# Designing a minibinder for the Tol-pal system-associated acyl-CoA thioesterase

An exposed β-strand edge offers backbone hydrogen bonds, but water can satisfy those too. To hold on there, a binder needs side chains that also suit the surrounding mix of greasy and charged groups. That is the problem posed by this site on the Tol-pal system-associated acyl-CoA thioesterase from Pseudomonadota. All structures and binding effects here are computed, not measured.

Target sequence: MSAEFKWQVRVYYEDTDAGGVVFYANYLKYMERARTEWLRSVGFEHEQLINEYGLIFAVKNVTIDYKRPGRLDDLLTVTSTLLNHRGASITFQQFIKNNKDELLTQAEVKVACLNATTLKAAPMPEALLSELNKGSQVYEH

Starting binder: MEYLRIKARQELVYDDDGELAEVRVFIKASLVRDGKEVESEEFSSVFDPGDVFNAREKVIEEEGEFIREMFRSLR

Co-folded model of the target and the binder:
């Protein structure tokens, strides 16, 4: 099991509905930001992947459970772990908790690495695969 | 305990020339109580290739009133 990557997000007024709670679709955006910051932490940025490697990531599958609302001014922690990866995909487990350590949402997110032009599955760069191997145990078959 | 579960899946459909022709999105929204699904609704939509990065969000926003009603029921 890989180490946890944490990223904090402040809930702003623009993120909330009239009742002062985070609009449910914005949790997906918080999770995407956390995955992007994890990617940065291991040496890659989305624009770099497009321009230097011709690669792009797209979400293939999401399962997300909404258990408790986030509220204006909350400091949320998005925790991301790598469940597994293949040559062209990464599966994340993500949790969002508030500053009282209450679980707001949990998700499993599968992203696919695609050729940026054809949008067909393409292998990730070897340097990124090396970082993914450090962060998880993967059975090769 | 009650929670809202959303499952979303995106499929890329290519034409005979190998070019991306469609992005298809499938969403299932479920109200889960005590570990059991007690109510659910399924949605699907087709988008142009230019929507590959935001099609999922567009479906969620378009069907948002139903999802909002289920989300509000959670308190």
């Amino acid at each position: 099991m890989s180490a946890e990557f944490k990223w904090q997000v402040r809930v702003y007024y623009e993120d909330t509905d009239a009742g002062g709670v985070v609009f449910y679709a914005n949790y997906l955006k918080y999770m995407e930001r956390a995955r992007t910051e994890w990617l940065r932490s291991v040496g890659f940025e989305h624009e770099q992947l497009i321009n230097e490697y011709g690669l792009i990531f797209a979400v293939k599958n999401v399962t997300i459970d909404y258990k408790r609302p986030g509220r204006l001014d909350d400091l949320l922690t998005v925790t991301s772990t790598l469940l597994n990866h293949r040559g062209a995909s990464i599966t994340f487990q993500q949790f969002i908790k508030n500053n009282k350590d209450e679980l707001l949402t949990q998700a499993e997110v599968k992203v696919a690495c695609l050729n940026a032009t054809t949008l067909k599955a393409a292998p990730m760069p070897e340097a990124l695969l090396s970082e993914l191997n450090k962060g998880s145990q993967v059975y090769e078959h | 305990m009650e929670y809202l579960r959303i499952k979303a899946r995106q499929e890329l459909v290519y034409d005979d020339d190998g070019e991306l022709a469609e992005v298809r999105v499938f969403i299932k929204a479920s109200l889960v109580r005590d570990g059991k699904e007690v109510e659910s609704e399924e949605f699907s939509s087709v988008f142009d290739p230019g929507d590959v990065f935001n099609a999922r969000e567009k479906v969620i926003e378009e069907e948002g009133e139903f999802i909002r009603e289920m989300f509000r029921s959670l308190r």

The binder's first strand pairs with the target strand running from K60 to Y66, while its two helices approach target Y24. Each step changes the best design so far and is compared with it.

## Step 1: R9K, L12M, R68K

On the binder's first strand, R9 grazes target K60 and N61, and L12 grazes target L114 and L119. R68, in the second helix, rests against target F23 and Y24.

Predicted binding is essentially unchanged, and the changes are dropped. Both lysines reproduce the arginine contacts and keep the charge, while M12 settles against target L114.

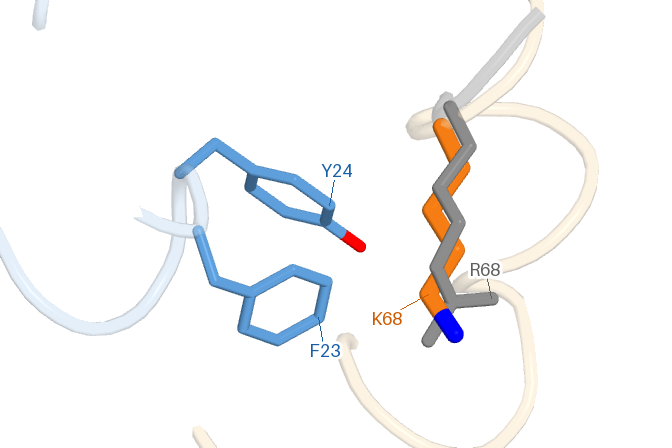
R68K beside target F23 and Y24, with the old side chain gray, the new one orange and target residues blue. Here and below, any dashes link polar atoms that lie close in one sampled model; only those that persist from model to model count as bonds in the text.

## Step 2: R5H, Y14K

Binder R5 lies across target T63 and forms a salt bridge with D65. Binder Y14 covers target L119 and K120 and hydrogen-bonds to the L119 backbone.

This variant underperforms in silico and is discarded. H5 offers target D65 only a hydrogen bond, and K14 puts a positive charge near target K120. Either the lost salt bridge or the exchange of ring packing for repulsion could be responsible.

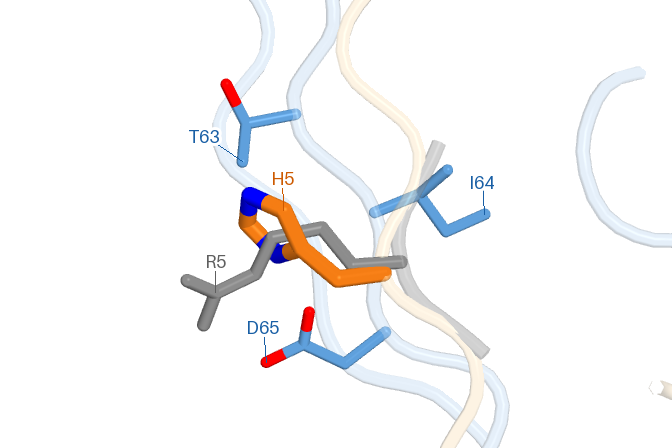
R5H with target T63, I64 and D65.

## Step 3: R9K, Y14F

Binder R9 sits loosely by target K60 and N61, and the Y14 hydroxyl reaches the backbone of target L119.

The result is a predicted loss, so neither change stays. K9 behaves as before, but F14 touches only target K120. Losing hold of L119 may matter in this pose, although Y14F is not tested alone.

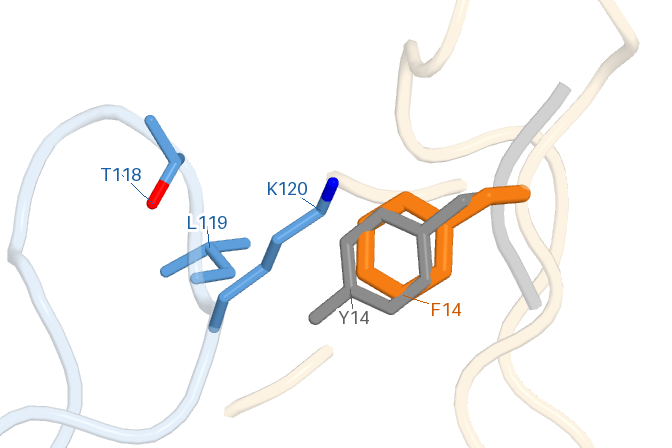
Y14F with target T118, L119 and K120.

## Step 4: Q10R, R68K, L74K

Binder Q10 pairs with target K60 through its backbone. In the second helix, R68 contacts target F23 and Y24, and L74 brushes target Y66.

The variant performs about the same in silico and is set aside. R10 keeps the pairing and adds a hydrogen bond to the target V59 backbone. That may be offset by K68 losing target F23, K74 finding no lasting partner, and binder I60 losing its packing against target Y24.

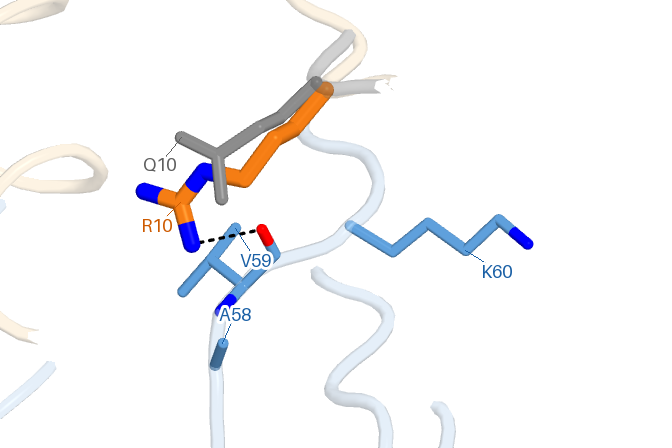
Q10R with target A58, V59 and K60.

## Step 5: I6V, Y14F, F71Y

Binder I6 pairs with target I64 and leans on Y66, Y14 covers target L119 and K120, and F71 in the second helix meets target Y24 and Y66.

This design is expected to be a stronger binder, and all three changes carry forward. V6 keeps the isoleucine's contacts, and F14 now reaches both target L119 and K120. Y71 hydrogen-bonds to target Y27 and the V22 backbone, and extends its packing to Y27 and P69. Binder R72 also gains a salt bridge with target D17. A hydroxyl that finds polar partners within an aromatic patch is a plausible source of the gain, though it is not isolated.

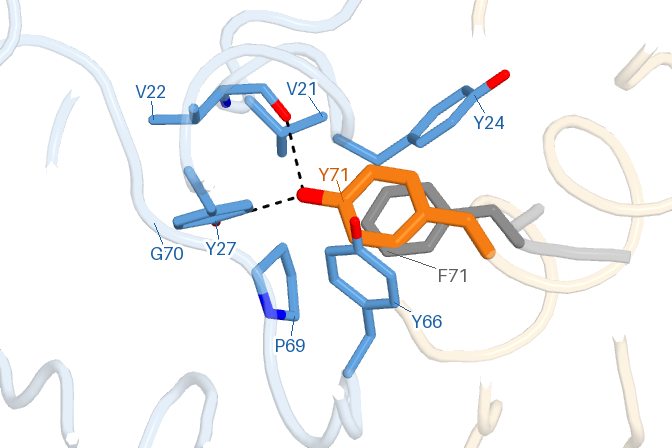
F71Y among target V21, V22, Y24, Y27, Y66, P69 and G70.

## Step 6: K7I, R9N, F14Y

Along the binder's first strand, K7 touches target T63, R9 skims target K60 and N61, and F14 lies on target L119 and K120.

No clear difference is predicted, and the best design so far stands. I7 keeps its contact, N9 hydrogen-bonds to target N61, and Y14 regains its bond to the target L119 backbone. Exposed hydrogen bonds may add little because they replace bonds to water.

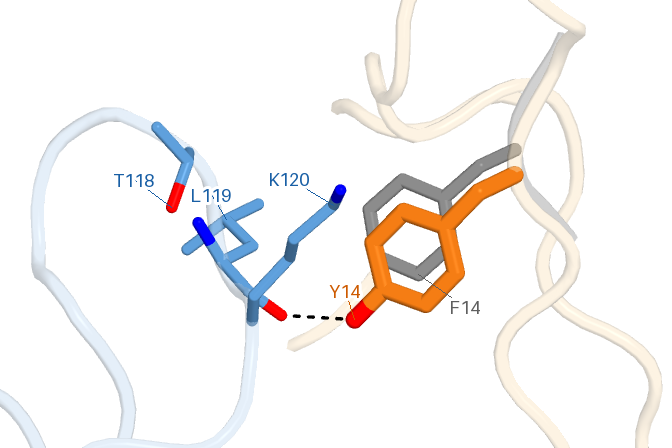
F14Y with target T118, L119 and K120.

## Step 7: I60F, R68D

Binder I60, in the first helix, rests against target Y24 and bonds to it through the backbone. Binder R68 touches the same tyrosine.

The pair is predicted to boost binding and is kept. F60 retains those contacts and also reaches target L28, while D68 still touches Y24 but sits near the like-charged target D17. Fuller coverage of the hydrophobic surface by F60 seems the likelier explanation.

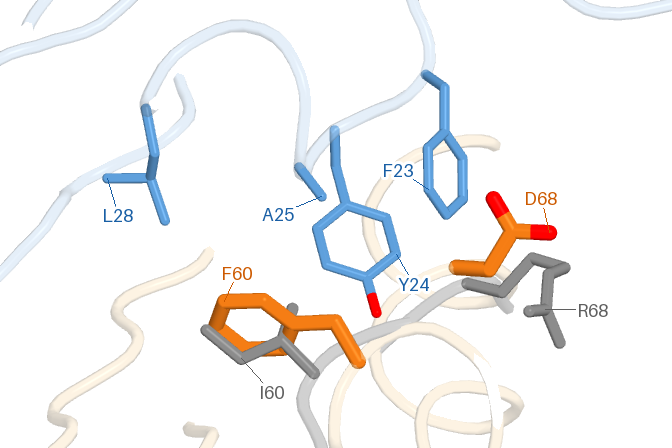
I60F and R68D with target F23, Y24, A25 and L28.

## Step 8: E2D, V52P, L74F

Binder E2 just reaches target K67, the loop residue V52 brushes target L119, and L74 now lies against target Y66 and K67.

A large predicted loss follows, and the changes are rejected. P52 contacts target L119, but neither D2 nor F74 holds onto the target. Binder Y71 also loses its packing against target V22 and Y27. The bulkier F74 or the rigid proline may displace the second helix.

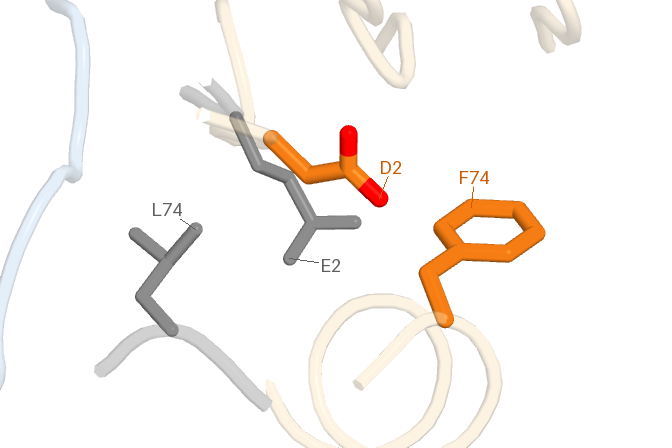
L74F and E2D, with the old binder laid onto the new pose and no target residue close enough to draw.

## Step 9: L4I, R5Y

Binder L4 pairs with the target Y66 backbone and nestles against that residue. Binder R5 spans target T63 and D65, with a salt bridge to the latter.

This variant is expected to be a much weaker binder and is dropped. I4 loses the backbone bond, Y5 touches target D65 without a salt bridge, and binder F14 comes off target L119 and K120. The whole strand seems to sit less well, perhaps for lack of the charge pair.

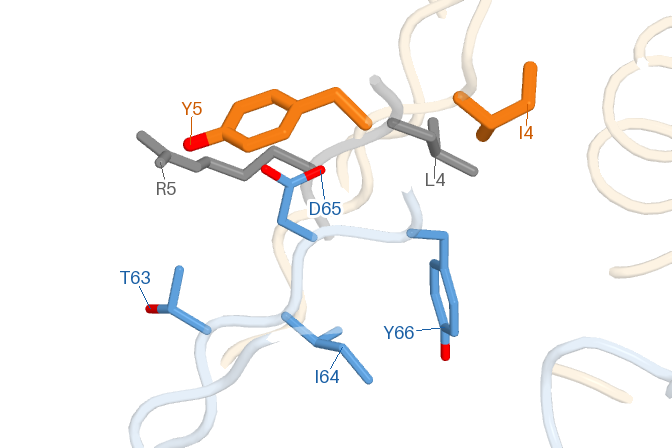
R5Y and L4I with target T63, I64, D65 and Y66.

## Step 10: R9S, R72K

Binder R9 is only lightly engaged with target K60 and N61. R72, in the second helix, lies against target D17 and forms a salt bridge with it.

Predicted binding holds level, so the earlier design stays. S9 remains peripheral and K72 preserves the salt bridge, suggesting that either positive side chain serves there.

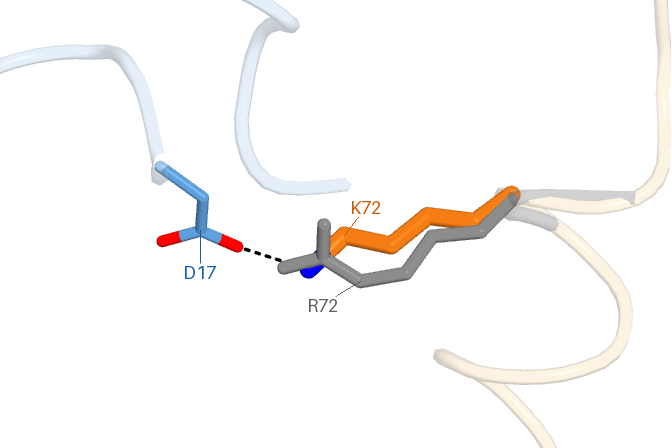
R72K with target D17.

## Step 11: R56I, E57V

In the binder's first helix, R56 contacts target V59, and E57 forms a salt bridge with target K29.

The variant outperforms in silico and becomes the best design so far. Binder I56 touches both target V59 and V62, V57 meets target L28, and binder F60 now reaches target I64. Burying this nonpolar surface probably repays the lost salt bridge, though the two changes cannot be separated.

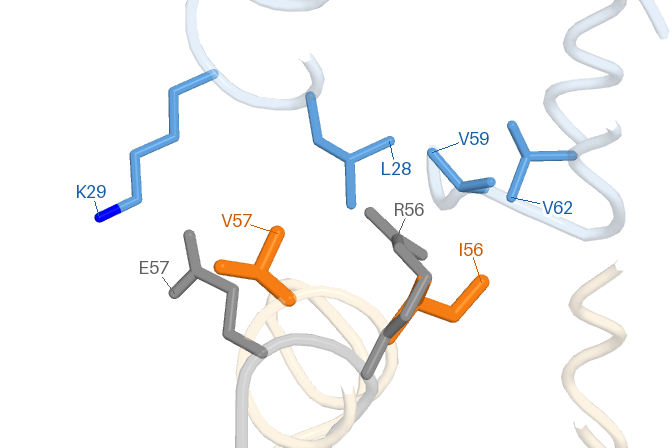
R56I and E57V with target L28, K29, V59 and V62.

## Step 12: D68R, R75Q

Binder D68 touches target Y24, and the terminal R75 touches target V21.

The outcome is neutral in silico, and neither change is retained. R68 keeps the tyrosine contact, while Q75 moves to target P69. Position 68 appears to accept either charge, which supports F60 as the likelier contributor in step 7.

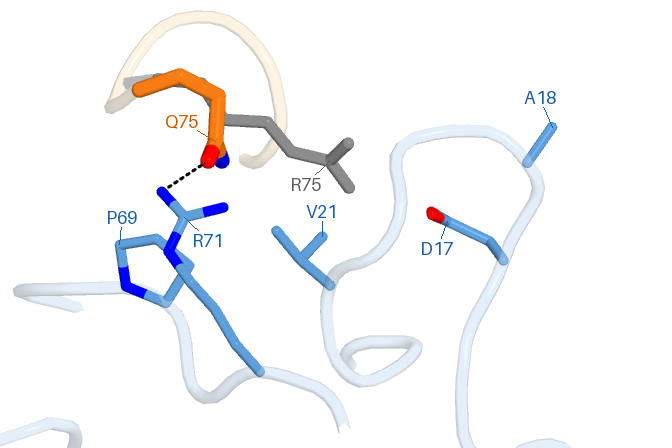
R75Q with target D17, A18, V21, P69 and R71.

## Step 13: Y3E, L4I, F14A

Binder Y3 lies over target D65 and K67, L4 pairs with target Y66, and F14 covers target L119 and K120.

Together these are predicted to diminish binding, and they are discarded. E3 gains a salt bridge with target K67 but approaches the negative D65, and A14 is too short to keep the ring's contacts. Either could be costly. I4 keeps its backbone bond here, so isoleucine does not necessarily break the pairing.

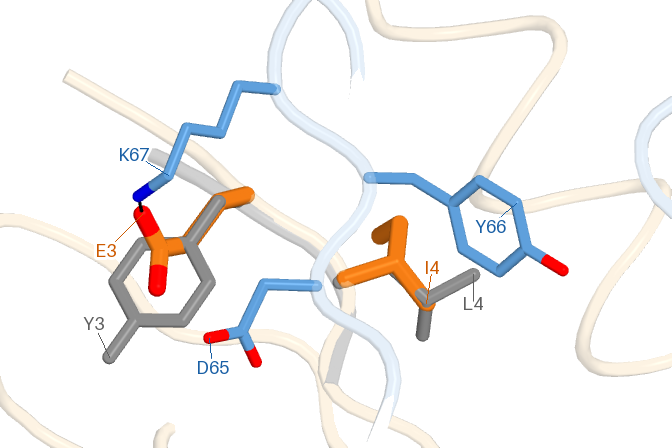
Y3E and L4I with target D65, Y66 and K67.

## Step 14: Y3E, Q10Y, E61V

Binder Y3 spans target D65 and K67, and Q10 bonds to the backbones of target V59 and K60. E61, in the first helix, forms a salt bridge with target K29.

This combination also underperforms in silico and is not kept. E3 again meets both charges, and V61 merely grazes target A25. Y10 spreads over target A58, V59 and K60, but binder F14 loses target L119 and binder I56 loses target V62. The new ring apparently cannot make up for the lost packing and the missing bridge to K29.

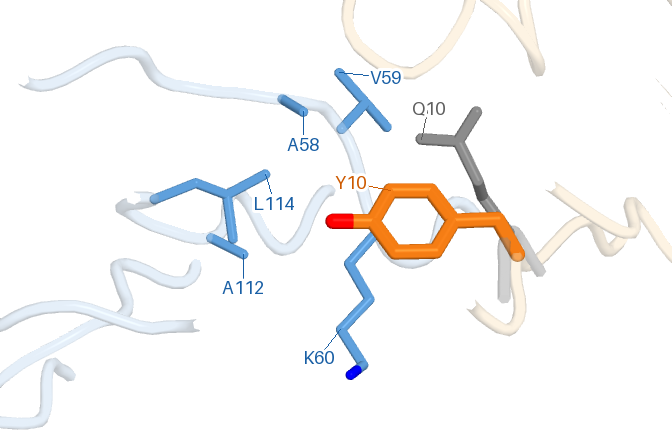
Q10Y with target A58, V59, K60, A112 and L114.

## Step 15: Q10M, I67M, R75Q

Binder Q10 bonds to target V59 and K60, I67 in the second helix rests on target Y24, and R75 contacts target V21.

Binding is expected to be comparable, and the best design so far is retained. M10 preserves the pairing with target K60, M67 still meets target Y24, and Q75 makes only glancing contact. The glutamine side chain at position 10 looks dispensable.

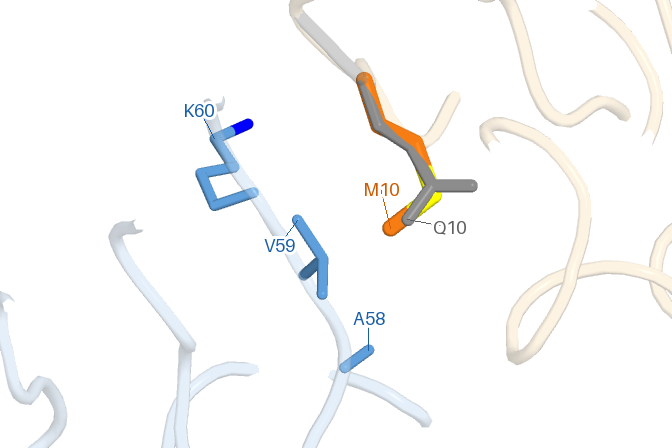
Q10M with target A58, V59 and K60.

## Step 16: Y3N, V6A, V57T

Binder Y3 covers target D65 and K67, V6 pairs with target I64 and touches Y66, and V57 sits against target L28.

These changes give a predicted loss and are dropped. N3 hydrogen-bonds to target D65, A6 keeps its pairing but no longer reaches target Y66, and T57 shifts from target L28 to K29. Each removes nonpolar surface, which is probably the shared cost.

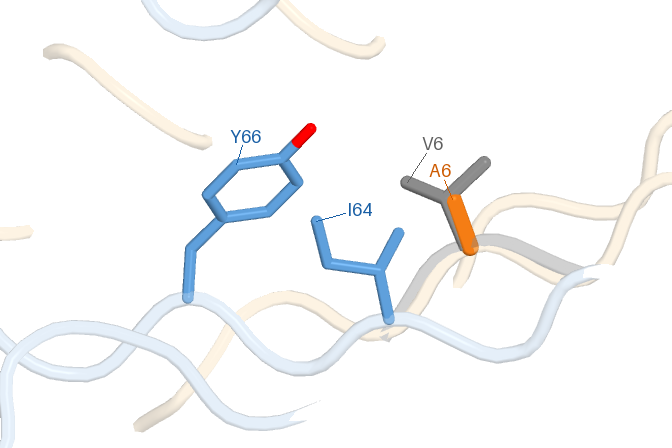
V6A with target I64 and Y66.

## Step 17: F53T, G64S, I67M

In the binder's loops, F53 lies against target I56, and the G64 backbone bonds to target Y24. Binder I67 also touches that tyrosine.

The set outperforms in silico and is carried forward. T53 and S64 only skim the target, while M67 keeps the contact with Y24. Binder V57 gains target K29 and binder Y71 regains target V22, but binder F60 loses its backbone bond to Y24. The contacts do not clearly explain the predicted gain.

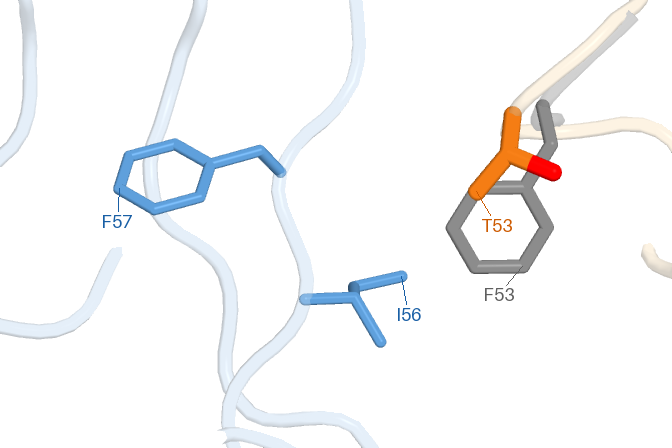
F53T with target I56 and F57.

## Step 18: L4Q, A8D, L20T

Binder L4 and A8 pair with target Y66 and V62, respectively, and the loop residue L20 touches target L119.

The variant underperforms severely in silico and is rejected. It cannot be placed reliably on the target, so its contacts are unknown. All three changes make nonpolar positions polar, and burying an aspartate by target V62 could be especially costly. The binder's own fold might also suffer.

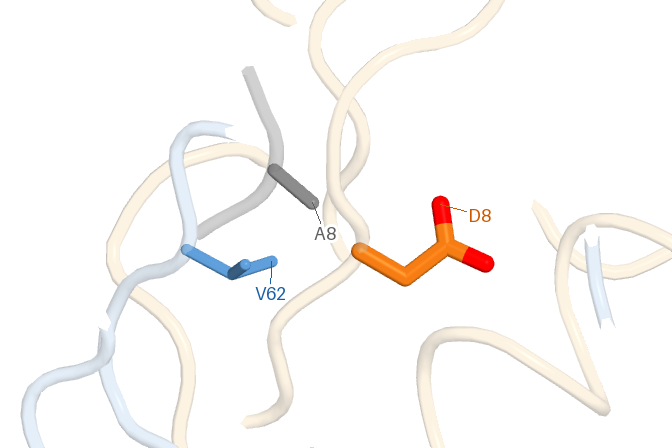
A8D beside target V62, with the variant laid onto the earlier design's pose.

## Step 19: E2N, Q10A, I27L

Binder E2 and I27, the latter on the second strand, have no persistent target partner. Binder Q10 bonds to target V59 and K60.

Predicted binding is much the same, and the changes are not adopted. N2 brushes target K67, and L27 stays out of the interface. Even A10 maintains the pairing with target K60, as expected for a bond between backbones.

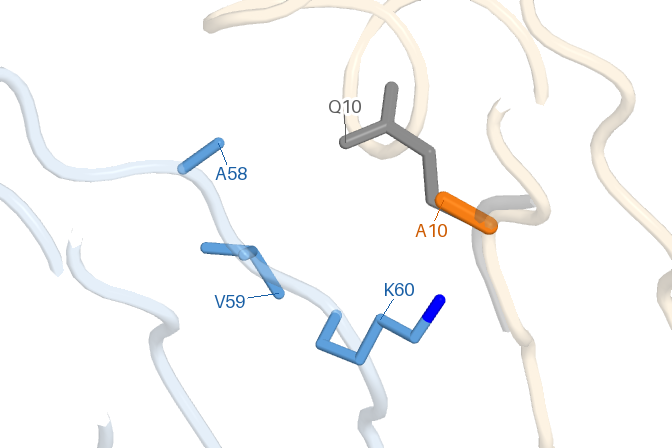
Q10A with target A58, V59 and K60.

## The final design

The overall best comes from step 17 and carries I6V, Y14F, F53T, R56I, E57V, I60F, G64S, I67M, R68D and F71Y. It is expected to be a far stronger binder than the start, and its interface is modelled with confidence.

Final sequence: MEYLRVKARQELVFDDDGELAEVRVFIKASLVRDGKEVESEEFSSVFDPGDVTNAIVKVFEEESEFMDEMYRSLR

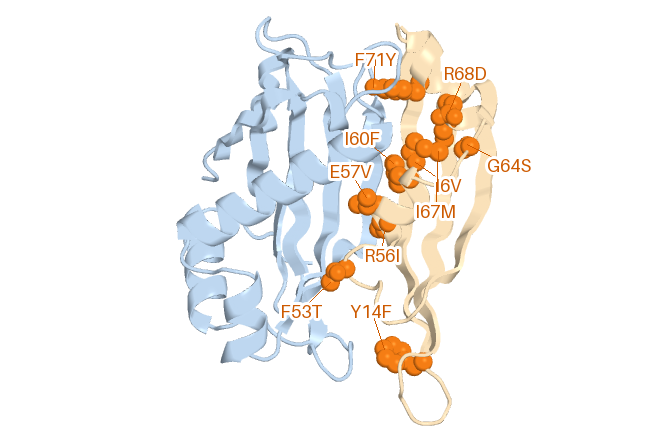
The final complex, with the target pale blue, the binder pale orange and side chains that differ from the start as orange spheres.

## What this target wants

The predictions favor a strand whose positions 4, 6, 8 and 10 pair with target Y66, I64, V62 and K60. They favor nonpolar side chains at 4, 6 and 8, with enough bulk at 6 to reach Y66, while position 10 tolerates several types. Binder Y3 and R5 suit the target's D65 region, and an aromatic ring at 14 suits target L119 and K120.

On the binder's helices, the favored pattern is I56, V57 and F60 over target V59, V62, L28 and Y24, with E61 bridging to target K29. Isoleucine or methionine at 67 covers target Y24, Y71 combines packing with hydrogen bonds to target V22 and Y27, and L74 rests on target Y66. Binder positions 9, 68 and 75 look permissive.

Most changes were tested in groups, so individual blame is uncertain. Still, the predictions argue against removing R5, putting acid at 3 or lysine at 14, shrinking 6 or 14 to alanine, making 4, 8 and 20 polar, or combining proline at 52 with phenylalanine at 74.